# Substitutions in a minibinder against an Arm DNA-binding domain-containing protein

The target is an Arm DNA-binding domain-containing protein from *Taibaiella soli*.

Target sequence: MWESFSLLFYLKKPKKYVDGPRYVYMRITVNELIHEISCKRMWDPKRWNPWKQRASGHQEDAKALNDYLEILTVKVFNARVELYNANQDITAAAIKKIIAPCVSRKDKDSLSRMHVARE

Starting binder: SLRRKVLRFARRGARIANFKIFNENHEPMTLEEILEFLETADEKTLRKFYRFYRAAYEVYREVFEEEENQ

Backbone model:
């Protein structure tokens, strides 16, 4: 039995969007089922690379966002491993439930310190 | 054909990080392994992969359209 999995970050357009920053969303697809989570960060679409799913450029705010998205990526894949090791069904809903506390946090200072320390 | 559409989606997915197909042993497959599998997959399996790629790609439709308009 095959398992198809994707994790996408994209800038979601609100209805009646004209221009300006958009919220970064995380889309988790397992087989045919989808769950999305707002990353609760706004970003300029002119500074976004949709193929890399990351902010473009090397400014400090872009680096901070990209570090945060990398942390979320690791947490998503770790959640998949946790479900597998617990003999639980790997579903987008289950993964979302595991990582939701990490996504609801808006403390940017921790991500900035982590980024600086690693460099 | 359905197979041709699904193969095209699989190649597009390989360009985007975090698109994974896991085999029955829960090991991630390479693009080459995915393409070989899909070349001989039955229609029921092709429809499942088609739905997966369509669901995942929906948010990228505008990106593809913008590239064509450039």
């Amino acid at each position: 039995m095959w398992e198809s999995f994707s994790l996408l970050f994209y800038l979601k357009k609100p209805k009646k969007y004209v221009d300006g920053p958009r919220y970064v969303y995380m889309r988790i697809t397992v087989n045919e089922l989808i769950h999305e989570i707002s990353c609760k960060r706004m970003w300029d679409p002119k500074r976004w690379n949709p193929w890399k799913q990351r902010a473009s450029g090397h400014q400090e705010d872009a680096k901070a966002l990209n570090d945060y998205l990398e942390i979320l990526t690791v947490k998503v894949f770790n959640a998949r491993v946790e479900l597998y090791n617990a003999n639980q069904d790997i579903t987008a809903a289950a993964i979302k439930k595991i990582i939701a506390p990490c996504v609801s946090r808006k403390d940017k200072d921790s991500l900035s310190r982590m980024h600086v320390a690693r460099e | 054909s359905l197979r041709r559409k699904v193969l095209r989606f699989a190649r597009r997915g390989a360009r985007i990080a975090n698109f994974k197909i896991f085999n029955e042993n829960h090991e991630p497959m390479t693009l080459e392994e995915i393409l070989e599998f899909l070349e001989t997959a039955d229609e029921k399996t092709l429809r499942k992969f088609y739905r997966f790629y369509r669901a995942a790609y929906e948010v990228y439709r505008e990106v593809f359209e913008e590239e064509e308009n450039q």

Every structure and binding effect here is a computer prediction, not a measurement.

## The binder's strand and nearby loops

The first variant is Phe22Ala. The binder's Phe22 pairs its backbone with target Glu3 and rests against Glu3, Phe5 and Arg80. With this substitution, the binder is predicted to badly underperform the running best, currently the starting design. No reliable pose emerges, probably because a methyl group cannot fill the ring's place.

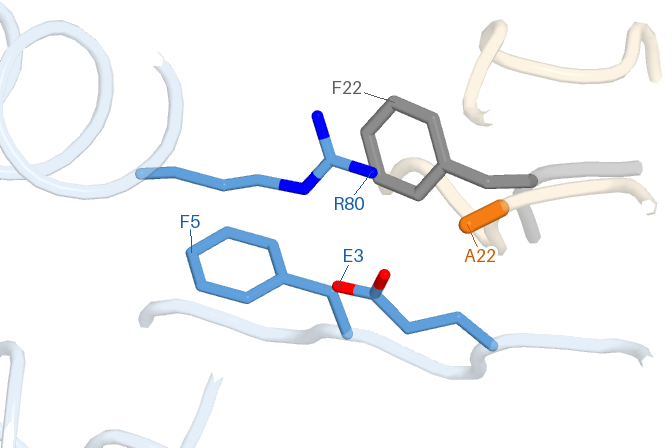
Phe22Ala on the earlier pose, with the old side chain gray, the new one orange and target Glu3, Phe5 and Arg80 blue. Here and below, any dashes link polar atoms that lie close in one sampled model; the description keeps to bonds found in a majority of the models.

Next is Lys20Gly+Glu24Pro+Val59Glu. Lys20 pairs with target Phe5 and touches Phe77, Glu24 touches target Met1, and Val59 meets target Tyr10 and Arg27. When these are applied, predicted binding weakens sharply. The model cannot place the binder reliably. Glycine may loosen the strand, but the three effects are inseparable here.

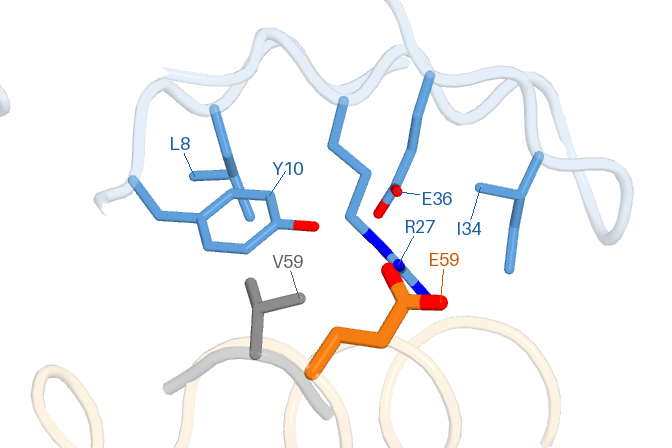
Val59Glu on the earlier pose, near target Leu8, Tyr10 and Arg27.

Consider His26Asn+Val63Ile. His26 hydrogen bonds to target Arg80 and leans on Tyr84, while Val63 contacts target Pro50 and Trp51. Predicted affinity is about level with the running best. Both replacements keep those contacts, as suits conservative swaps, though Phe22 stops packing against target Glu3. Neither is retained.

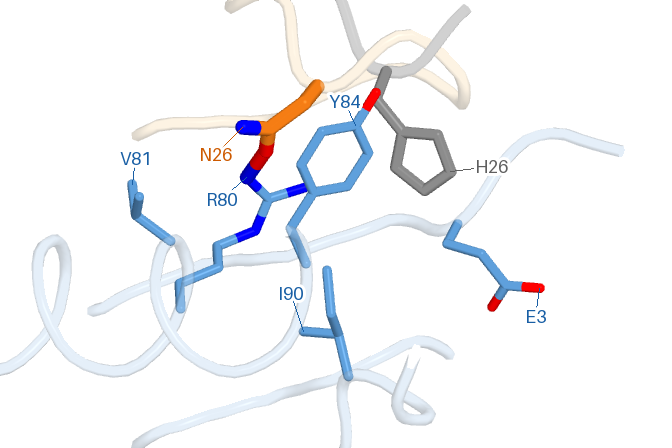
His26Asn with target Arg80 and Tyr84.

Phe22Glu+His26Gln alters both residues that meet target Arg80. In this binder, the pair greatly reduces predicted binding and leaves no dependable pose. Glutamate might seem a good partner for arginine, but it likely sacrifices ring packing and brings negative charge near target Glu3. Gln26 may also contribute.

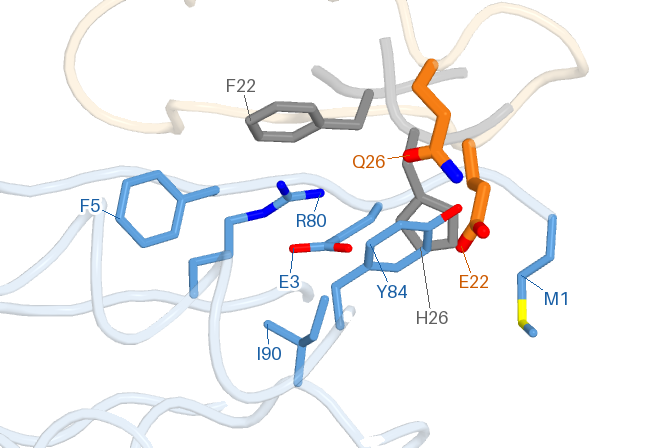
Phe22Glu+His26Gln on the earlier pose, near target Glu3, Phe5, Arg80 and Tyr84.

Glu24Pro by itself changes the loop residue touching target Met1. For this variant, we'd expect binding to be far weaker than the running best's. The pose becomes uncertain. Proline restricts the backbone and lacks an amide hydrogen, which may be awkward just past the paired strand. This substitution alone could explain the earlier triple's result.

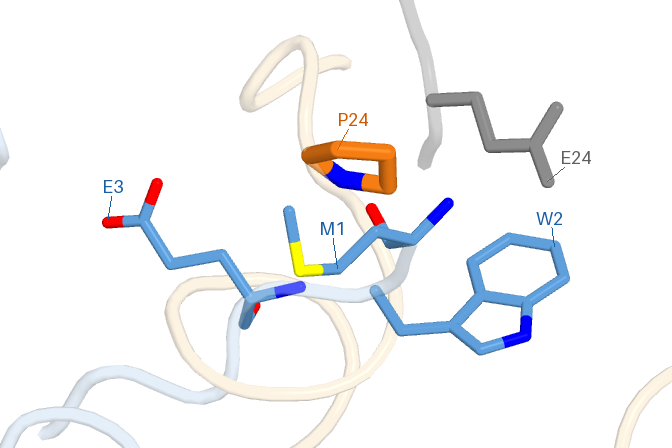
Glu24Pro on the earlier pose, beside target Met1, Trp2 and Glu3.

## Helix 3 and the surrounding loops

In Asn23Met+His26Asp+Phe52Gln, the residues replaced are Asn23, which grazes target Met1 and Trp2, His26 beside target Arg80, and Phe52, which covers target Ser4, Phe5, Ser6, Thr29 and Asn31. With all three included, the binder is predicted to fall far behind the running best. No convincing complex forms in the model. Losing the broad aromatic contact is a plausible cause, though not an isolated one.

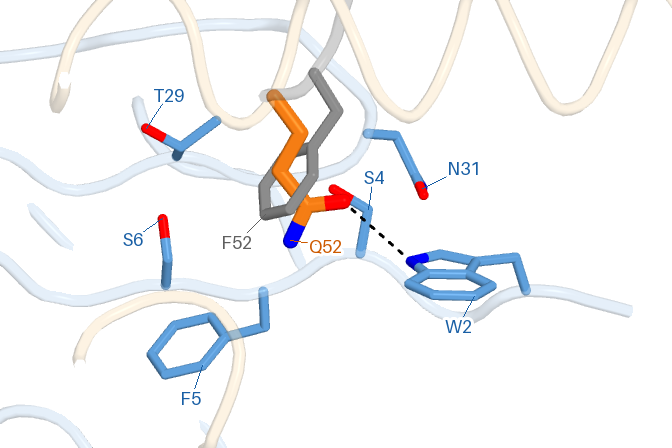
Phe52Gln with target Ser4, Phe5, Ser6, Thr29 and Asn31.

Arg51Met replaces an arginine that lies against target Glu32 and forms a salt bridge with it. When it is applied, binding should weaken, according to the prediction. The binder's placement becomes unreliable. Methionine is long but uncharged, suggesting that the charge matters.

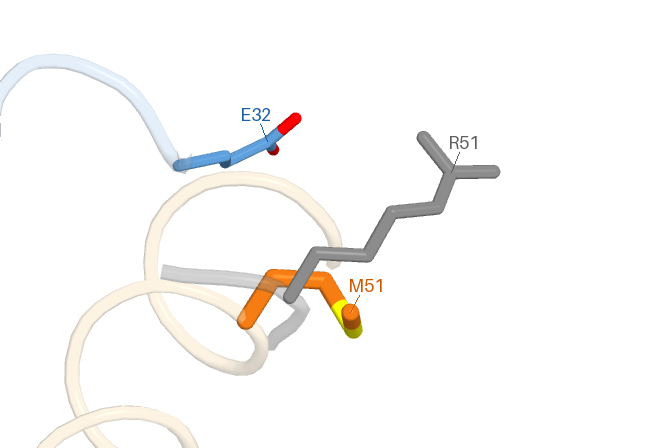
Arg51Met beside target Glu32.

Now take Glu24Ala+Ala56Val, where Glu24 touches target Met1 and Ala56 sits against target Thr29. Relative to the running best, predicted affinity is lowered. Ala24 adds a backbone hydrogen bond to Met1 and Tyr60 gains a hydrogen bond to target Gln53, but Val56 leaves Thr29 and only brushes target Ser6. Branched valine may fit this spot poorly, although neither substitution is tested alone.

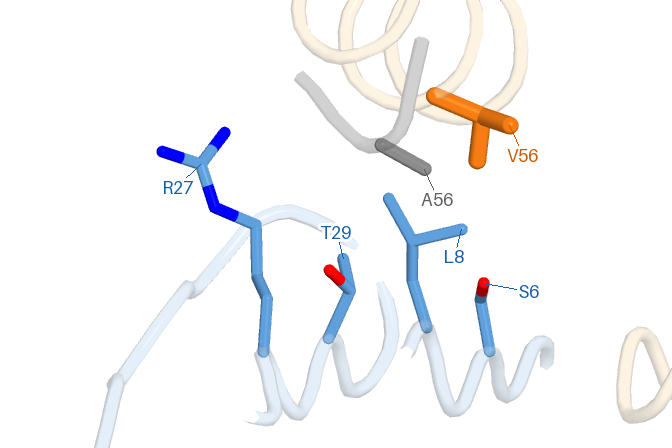
Ala56Val with target Ser6 and Thr29.

His26Asn+Val59Pro combines the position facing target Arg80 and Tyr84 with the loop residue on target Tyr10 and Arg27. The pair boosts predicted binding and becomes the running best. Asn26 preserves histidine's contacts and Pro59 additionally reaches target Leu8, while Phe22 loses its packing against Glu3. Since Asn26 also appeared in a neutral variant, proline is the likelier contributor, perhaps by stiffening the loop, but this is not isolated.

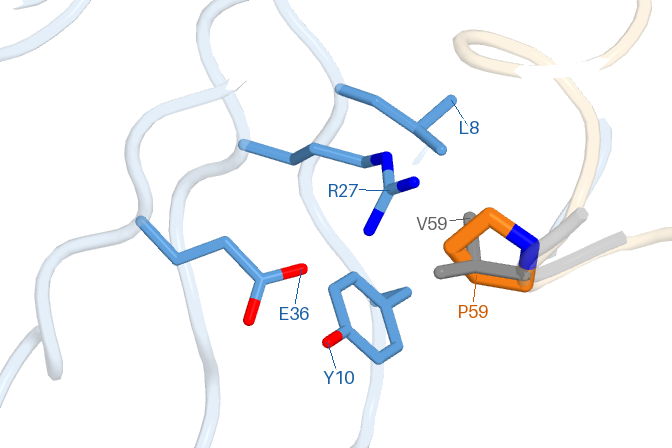
Val59Pro with target Leu8, Tyr10 and Arg27.

Ala55Gly trims a residue that touches target Ile34 and hydrogen bonds through its backbone to target Arg27. For this variant, we'd expect stronger binding than the running best's, so it is carried forward. The Arg27 bond survives, while the Ile34 contact and a backbone bond from Ala17 to target Gln53 disappear. The contacts don't explain the gain; glycine may let the helix end settle more comfortably.

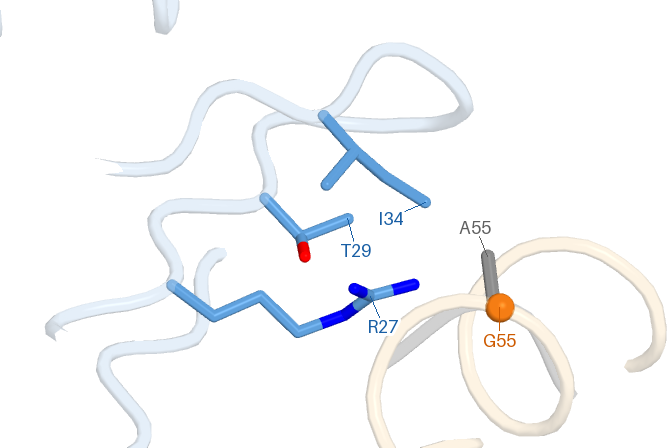
Ala55Gly with target Arg27, Thr29 and Ile34.

Pro59Trp puts a large aromatic where proline meets target Leu8, Tyr10 and Arg27. With it included, the binder is predicted to trail the running best by a wide margin. Trp59 keeps Leu8 and Arg27 but loses Tyr10. Val63 picks up target Tyr10 and Phe64 target Pro50, yet Ile16 leaves target Trp51 and Gln53, and Phe52 leaves target Asn31. The bulk seems to shift the binder's seating.

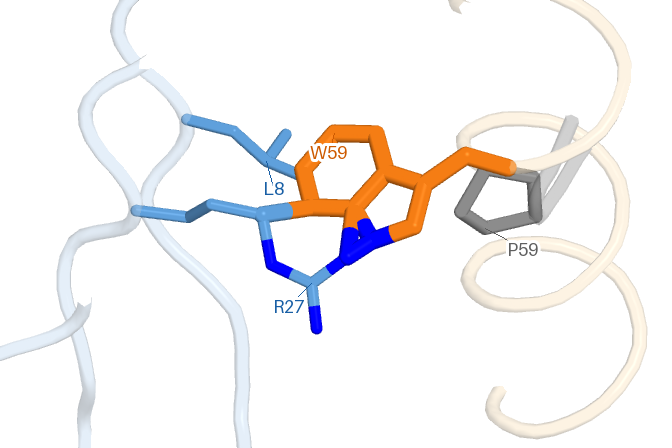
Pro59Trp with target Leu8 and Arg27, the old binder laid onto the new pose.

## Across the target's sheet

In Gly13Ala+Ile21Val+Asn69Gln, only Ile21 starts with steady contacts, against target Trp2 and Ser4. When the three are applied, predicted binding strengthens, giving a new running best. Val21 only skims the target, and Ala13 and Gln69 make no lasting contact. Elsewhere, Phe22 regains target Glu3, Tyr57 hydrogen bonds to target Ser6 and meets Leu8, and Phe19 loses Ser6. Alanine may steady helix 1 or valine may ease the strand's fit, but credit cannot be assigned.

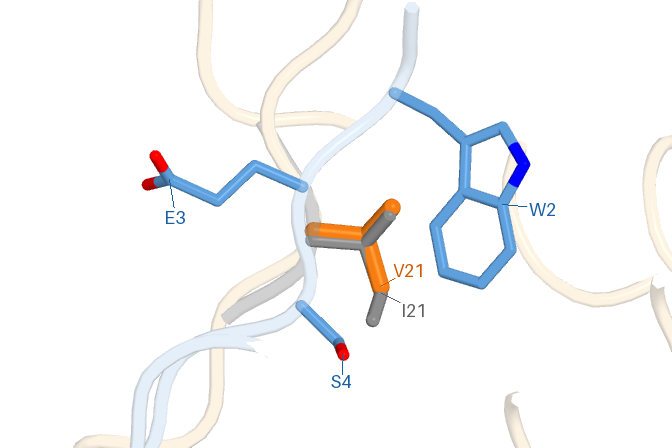
Ile21Val with target Trp2, Glu3 and Ser4.

Consider Val21Phe+Glu24Pro+Pro59Glu. Val21 lightly touches target Trp2, Glu3 and Ser4, Glu24 meets target Met1, and Pro59 rests on target Leu8, Tyr10 and Arg27. Predicted affinity drops steeply, with no trustworthy pose. Pro24 was already very costly alone, so this says little about the other two.

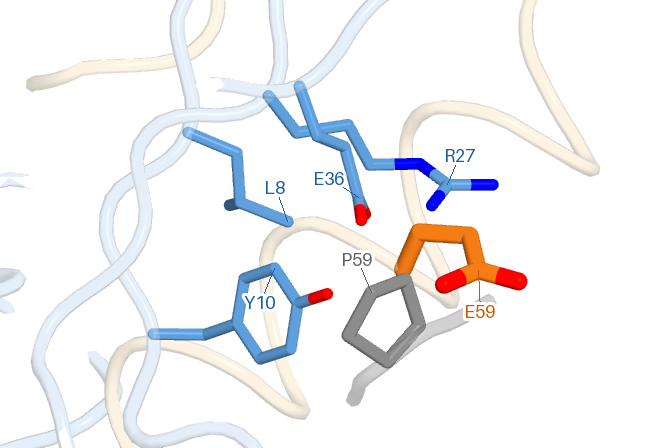
Pro59Glu on the earlier pose, near target Leu8, Tyr10 and Arg27.

Phe52Trp enlarges the ring spanning target Ser4, Phe5, Ser6, Thr29 and Asn31. In this binder, it greatly reduces predicted binding. Trp52 retains Ser4, Thr29 and Asn31 but loses Phe5 and Ser6, and Tyr57 no longer hydrogen bonds to Ser6. The site appears sized for phenylalanine.

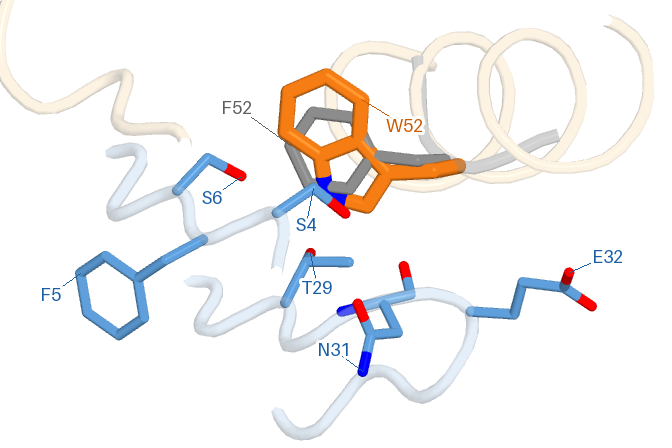
Phe52Trp with target Ser4, Phe5, Ser6, Thr29 and Asn31.

Arg51Tyr changes the salt-bridge partner of target Glu32. For this variant, we'd expect weaker binding than the running best's. Tyr51 hardly reaches Glu32. Asn18 gains target Phe77, while Arg12 and Val63 lose target Trp51. As with methionine, the missing positive charge is the likely problem.

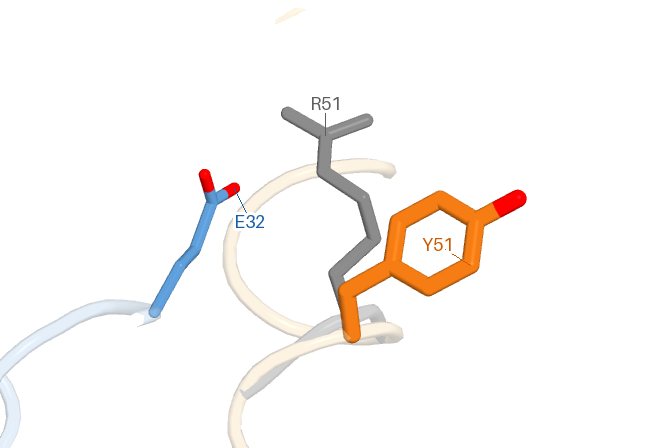
Arg51Tyr beside target Glu32.

Asn18Asp+Glu24Pro alters both ends of the binder's strand: Asn18 pairs its backbone with target Leu7, and Glu24 touches target Met1. With both included, the binder is predicted to do far worse than the running best. Asp18 trades Leu7 for a salt bridge to target Arg54, Pro24 still touches Met1, and Arg51 stops packing against target Glu32. The new bridge apparently cannot offset the losses, though Pro24 obscures aspartate's own effect.

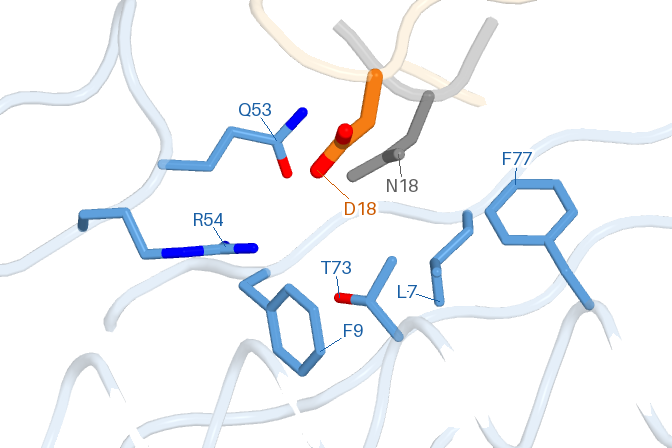
Asn18Asp with target Leu7 and Arg54.

Ala56Ser+Pro59Asp changes Ala56, which touches target Thr29 and bonds through its backbone to Arg27, and Pro59, on target Leu8, Tyr10 and Arg27. When both are applied, predicted binding weakens greatly. No reliable pose remains. Polar groups probably suit these close-packed spots poorly, even with Arg27 nearby, but either substitution could be responsible.

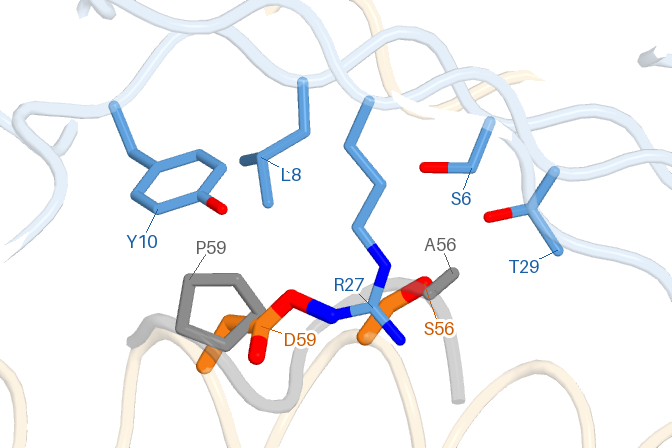
Ala56Ser+Pro59Asp on the earlier pose, near target Leu8, Tyr10, Arg27 and Thr29.

## What this target wants from a binder

The overall best carries Gly13Ala+Ile21Val+His26Asn+Ala55Gly+Val59Pro+Asn69Gln. It is predicted to bind far better than the start, with a confidently modelled interface.

Final binder: SLRRKVLRFARRAARIANFKVFNENNEPMTLEEILEFLETADEKTLRKFYRFYRGAYEPYREVFEEEEQQ

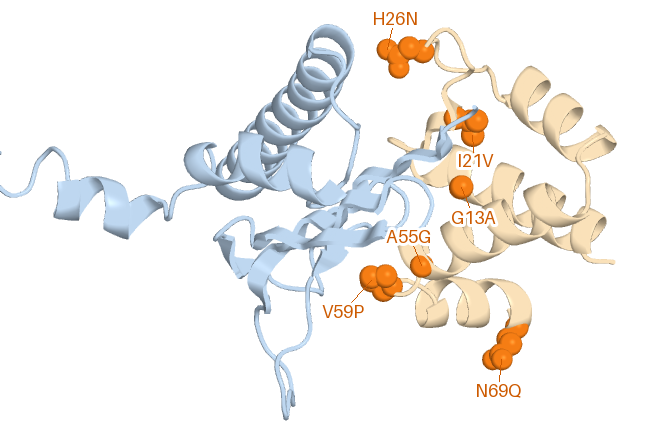
The final complex, with the target pale blue, the binder pale orange and side chains differing from the start as orange spheres.

The predictions favor a binder strand that pairs through Asn18, Lys20 and Phe22 with target Leu7, Phe5 and Glu3. They favor phenylalanine at binder positions 22 and 52, and a positive side chain at 51 facing target Glu32. Histidine or asparagine at 26 can hydrogen bond to target Arg80.

Near target Arg27, compact residues fare best: Gly55, Ala56 and Pro59, although only glycine's benefit is isolated. The best model also places Tyr57 and Tyr60 on target Leu8 and surrounds target Trp51 with helices 1 and 4, but these contacts are largely untested.

The predictions argue against proline at binder position 24, alanine at 22, tryptophan at 52 or 59, and uncharged residues at 51. Acidic replacements at 18, 22, 26 and 59 appear only in poorly performing combinations, so they are suspect rather than individually ruled out.